Q: The target is a bacterial NADAR domain-containing protein: MIAIDLSPKTYKRSESLVFHKTREAFGDLSNMAAGYPIKINGTHILTSEALYQACRYPHLPDIQKAIISEASPMAAKMKSKPHRKSSSRADWDEQRVAIMEWCLRTKLAMNRTEFSRFLLATKEKQIVEQSAKDPFWGALVVDDDTLKGQNVLGQLLVGLREEIKAGNVEHGFVEPLAIPDFLLYGQPIPKLGFRSSLAQ

The starting binder is a nanobody, numbered sequentially along its chain: QVQLQESGGGLVQAGGSLRLSCAASGNTDNIFFMGWYRQAPGKEREFVAGILDDLPIYADSVKGRFTISRDNAKNTVYLQMNSLKPEDTAVYYCAAEKLGVPGPYWGQGTQVTVSS

Where do they meet?

A: The target offers loops carrying Arg13 to Ser16, Arg23 to Phe26, Lys123, Lys125 and Asp145, a strand carrying Leu17, and a helix carrying Arg117, Phe118 and Ala121. All three binder CDRs and part of the framework make contact. Every structure and binding outcome here is computed, and none has been measured.

Q: In the first round, is the binder variant p.Phe32Tyr/p.Leu52Tyr/p.Ile57Phe a gain or a loss?

A: A large predicted loss, with no reliable pose. In the starting design, CDR1's Phe32 rests on target Phe26 and Lys125. In CDR2, Leu52 nestles among target Leu17, Phe26, Phe118 and Ala121, and Ile57 touches Phe118. Larger side chains may crowd this patch, but no single change can be blamed.

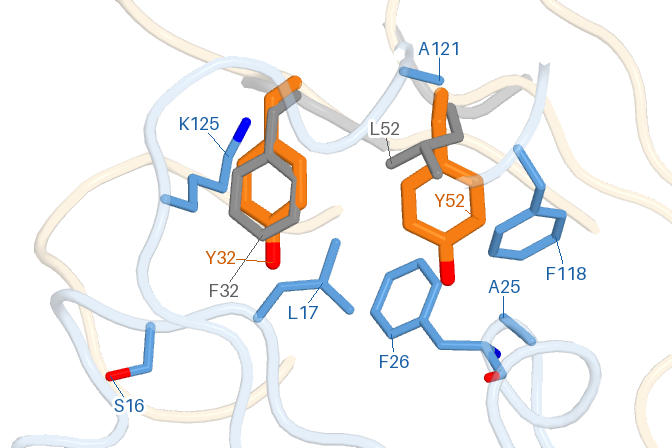
The p.Leu52Tyr/p.Phe32Tyr changes near target Leu17, Phe26, Phe118 and Lys125, overlaid on the earlier pose, with old side chains gray, new ones orange and target residues blue. Only one of the repeated predictions is pictured each time, with dashes for its possible hydrogen bonds; the discussion ignores those that don't recur across predictions.

Q: Could p.Phe32Leu alone give a tighter hold?

A: No, the predicted hold is far looser, and the binder cannot be placed with confidence. Leucine is still hydrophobic, so the flat ring may be what suits target Phe26 and Lys125.

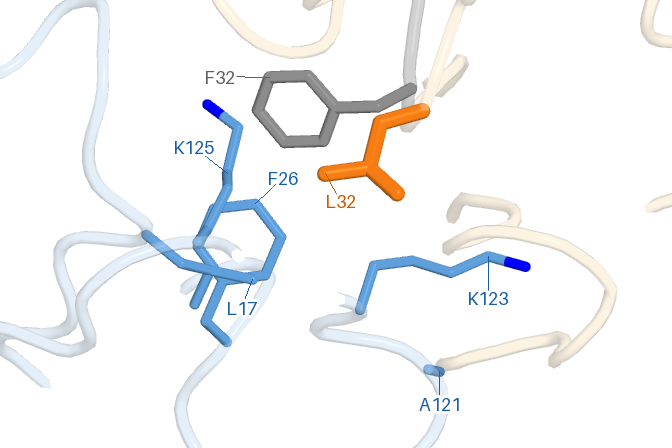
The p.Phe32Leu change beside target Phe26 and Lys125.

Q: Is p.Leu99Trp, in CDR3, favourable?

A: Yes, it is predicted to be. Leu99 lies against target Lys125, while tryptophan keeps that contact and also reaches Glu15. Its broad ring plausibly covers the carbon stretches of both charged side chains. This becomes the working design.

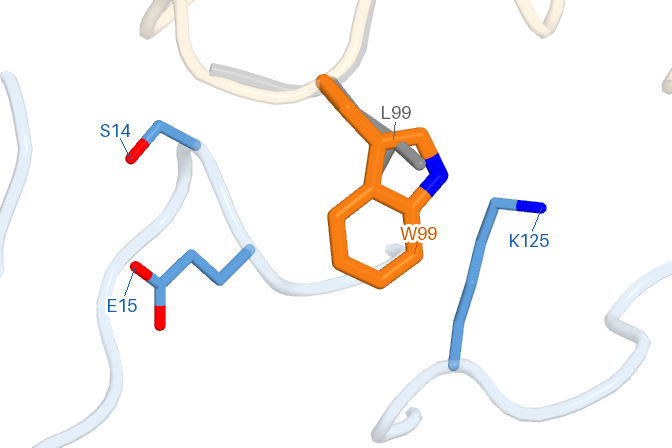
The p.Leu99Trp change with target Ser14, Glu15 and Lys125.

Q: Does p.Thr28Ile/p.Asp53Asn/p.Val101Ser give better affinity than the working design?

A: No, far poorer predicted affinity, and no dependable pose. Binder Thr28 has no steady contact and Val101 only grazes target Ser14. CDR2's Asp53, however, touches target Lys123 and forms a salt bridge with Lys125. Losing that charge is a possible cause, though this round cannot isolate it.

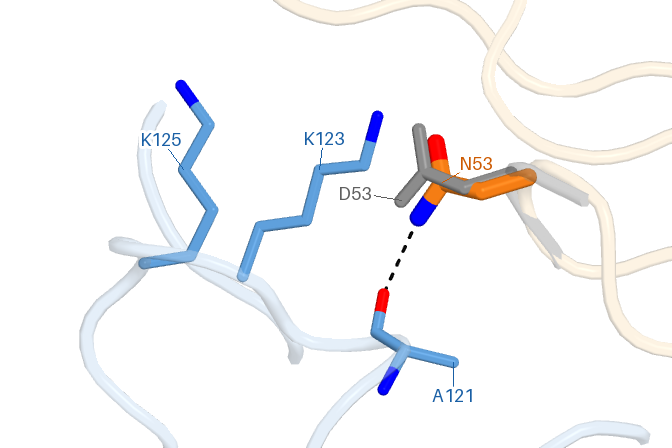
The p.Asp53Asn change near target Ala121, Lys123 and Lys125.

Q: Is p.Leu52Thr/p.Asp53Ser/p.Gly100Ser a gain or a loss?

A: Seemingly a heavy loss, as the prediction finds no convincing arrangement. The changes put a small polar residue against the hydrophobic patch, remove the charge facing target Lys125, and add a side chain at Gly100, whose backbone hydrogen-bonds to that of target Ser14. Any of these could matter.

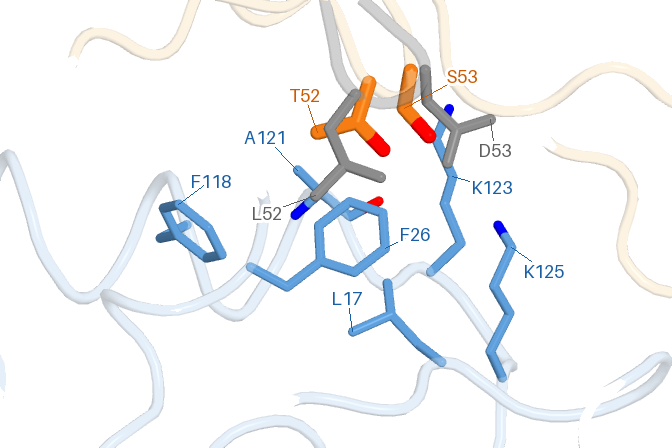
The p.Leu52Thr/p.Asp53Ser changes near target Phe26, Phe118 and Lys125, overlaid on the earlier pose.

Q: Could p.Asp53Gly/p.Trp99Lys/p.Gly103Arg tighten the hold?

A: No, the modelled hold is much looser and the pose uncertain. Binder Gly103 has no steady contact to lose, but Asp53's salt bridge and Trp99's ring both go. The added positive charge may also sit poorly near the target's lysines.

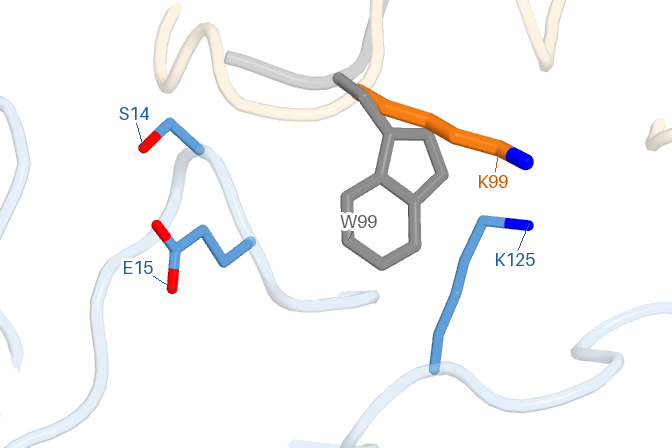
The p.Trp99Lys change near target Glu15 and Lys125, overlaid on the earlier pose.

Q: Is p.Asp53Asn favourable by itself?

A: No, it is predicted to be strongly unfavourable, leaving no trustworthy pose. Asparagine is about the size of aspartate but neutral, which suggests that this working design relies on the salt bridge to target Lys125.

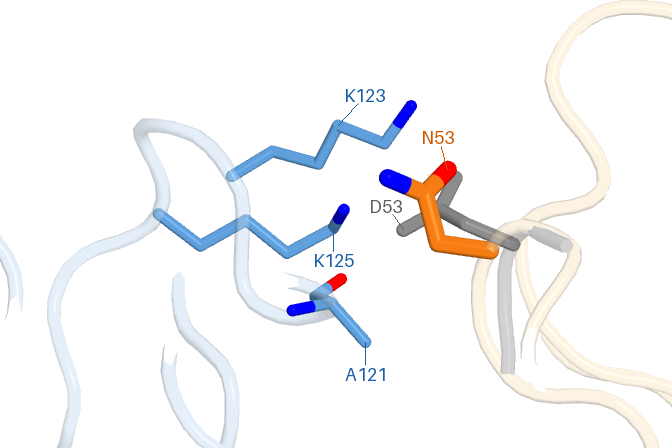
The p.Asp53Asn change near target Lys123 and Lys125, overlaid on the earlier pose.

Q: Does p.Leu52Val/p.Leu55Asp/p.Ile57Phe improve affinity?

A: No, predicted affinity falls sharply, and the placement becomes unreliable. Binder Leu55 lies on target Arg117, Phe118 and Ala121. Aspartate could in principle pair with the arginine, but it gives up hydrophobic cover. With position 52 shortened and 57 enlarged as well, the effects cannot be separated.

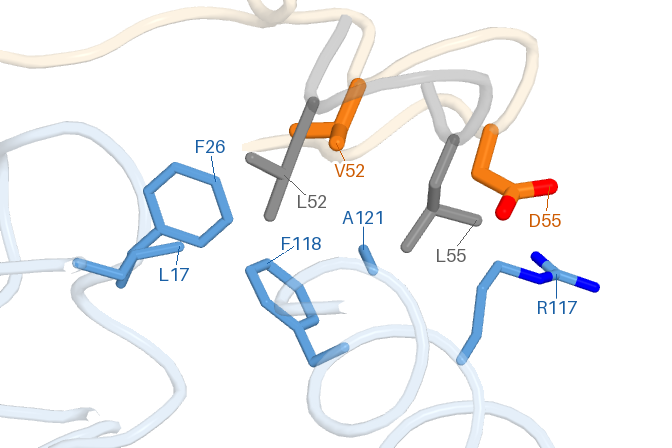
The p.Leu52Val/p.Leu55Asp changes by target Phe26, Arg117, Phe118 and Ala121.

Q: Is p.Gly100His a gain or a loss?

A: A large predicted loss. Histidine keeps the backbone hydrogen bond to target Ser14, and it also touches and hydrogen-bonds to Glu15, so the contacts do not explain the result. The loop may need glycine's flexibility. The working design still differs from the start only by Trp99.

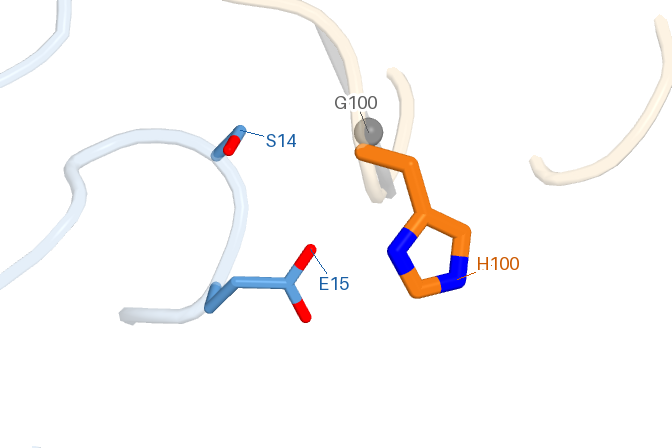
The p.Gly100His change beside target Ser14 and Glu15.

Q: Could p.Pro56Thr/p.Glu97Leu/p.Val101Ser give a tighter hold?

A: Yes, a tighter hold is predicted. Binder position 56 makes no steady contact before or after, and 101 still just brushes target Ser14. In CDR3, Leu97 takes over Glu97's contact with target Phe26. A hydrocarbon should suit that ring better than a carboxylate, though no variant isolates this change.

Elsewhere, binder Phe32 loses contact with target Phe26 and Lys125, and framework Tyr37 loses its hydrogen bond to the backbone of target Ala25. All three changes enter the working design.

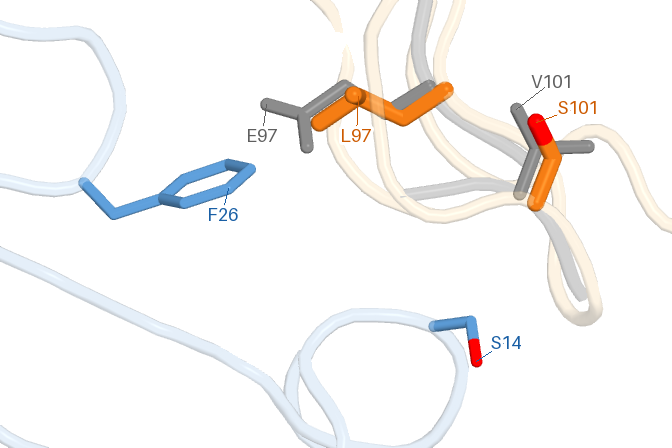
The p.Glu97Leu/p.Val101Ser changes with target Phe26 and Ser14.

Q: Is p.Leu97Val favourable?

A: No, it is computed to be very unfavourable, with no settled pose. Valine is hydrophobic but shorter than leucine or glutamate, both of which touch target Phe26. Reach therefore seems to matter here.

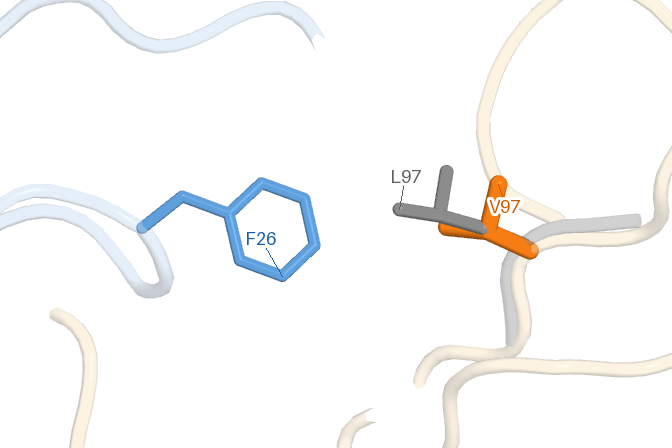
The p.Leu97Val change near target Phe26, overlaid on the earlier pose.

Q: Does p.Asp53Asn give better affinity on the present working design?

A: Yes, better predicted affinity, although the same change fared badly before. In this design, Asp53's salt bridge is with target Lys123 instead of Lys125. Asparagine gives that up, stays against Lys123, and hydrogen-bonds to the backbone of target Ala121. Its amide can donate a hydrogen bond, which a charged aspartate cannot. The intervening changes may have shifted the loop enough to allow this. Asn53 is carried forward.

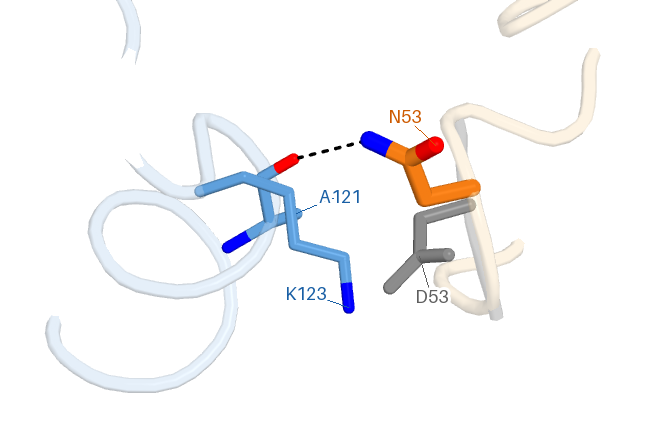
The p.Asp53Asn change with target Ala121 and Lys123.

Q: Is p.Asn53Leu a gain or a loss?

A: Seemingly a steep loss, with no credible pose predicted. Leucine has a similar shape, but its side chain cannot hydrogen-bond to target Ala121, so polarity is probably needed here.

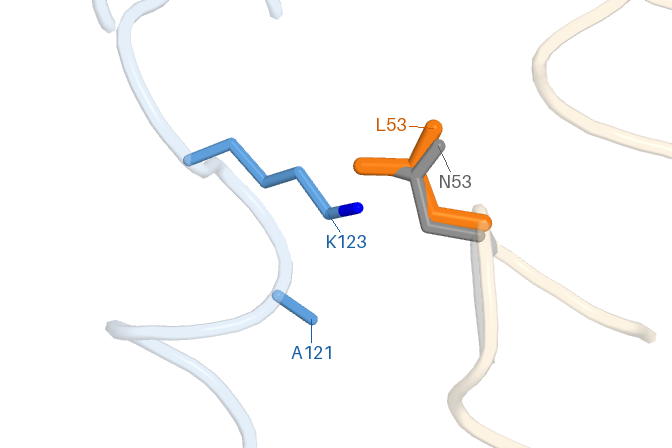
The p.Asn53Leu change beside target Ala121 and Lys123.

Q: Could p.Asn53Met/p.Trp99His/p.Gly100Tyr tighten the hold?

A: No, the expected hold is far looser, and the binder's position is unresolved. The variant removes Asn53's amide, shrinks the ring now spanning target Glu15, Ser16 and Lys125, and adds bulk where the backbone meets target Ser14. Their separate costs are unknown.

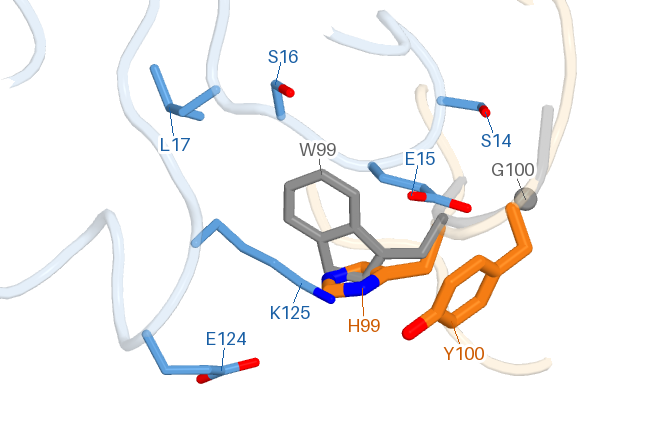
The p.Trp99His/p.Gly100Tyr changes near target Ser14, Glu15, Ser16 and Lys125, overlaid on the earlier pose.

Q: Is p.Leu52Ile favourable?

A: No, the prediction is markedly unfavourable. Leu52 touches target Leu17, Phe26 and Ala121, whereas isoleucine keeps only Phe26. Binder Ile57 picks up target Ala25, apparently without compensating. Isoleucine branches closer to the backbone, which probably fits this patch less well.

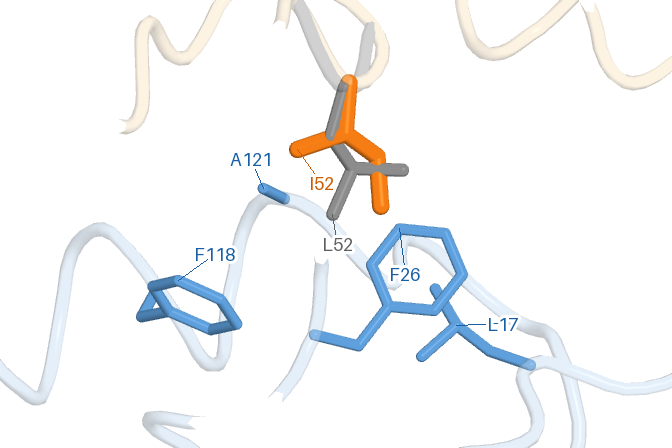
The p.Leu52Ile change among target Leu17, Phe26, Phe118 and Ala121.

Q: Which design is best overall?

A: The one carrying p.Asp53Asn/p.Pro56Thr/p.Glu97Leu/p.Leu99Trp/p.Val101Ser. It is predicted to bind far better than the start, with a confidently modelled interface. Its sequence is: QVQLQESGGGLVQAGGSLRLSCAASGNTDNIFFMGWYRQAPGKEREFVAGILNDLTIYADSVKGRFTISRDNAKNTVYLQMNSLKPEDTAVYYCAALKWGSPGPYWGQGTQVTVSS

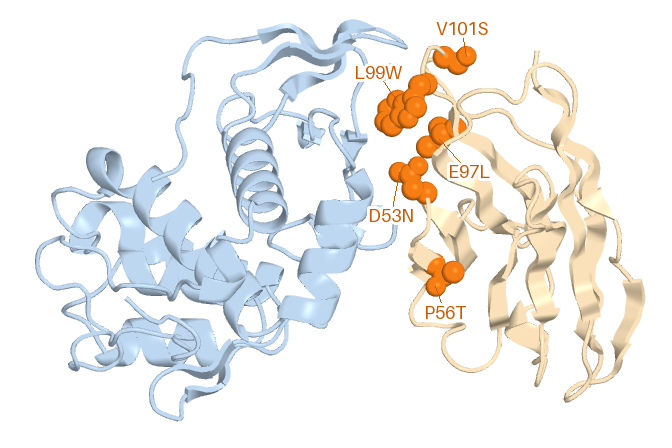
The whole final complex, with the target pale blue, the binder pale orange and side chains that differ from the start as orange spheres.

Q: What does this target want from a binder?

A: The predictions favour hydrophobic cover around target Phe26, supplied by binder Phe32, Phe33, Leu52 and Leu97. Phe32 touches that ring again in the final design, along with target Leu17. Binder Leu55 and Ile57 extend the cover to target Phe118, while framework Phe47 rests on target Glu24 and Ala25.

In CDR3, they favour a broad aromatic at 99, across target Glu15, Ser16 and Lys125, and glycine at 100, bonded to the backbone of target Ser14. Position 53 seems to need a polar partner matched to its setting: aspartate when it pairs with target Lys125, asparagine when it can reach the backbone of Ala121.

They argue against leucine at 32 or 53, isoleucine at 52, valine at 97 and histidine at 100. Even among hydrophobic residues, length and shape appear to matter, and extra contacts alone do not ensure better predicted binding.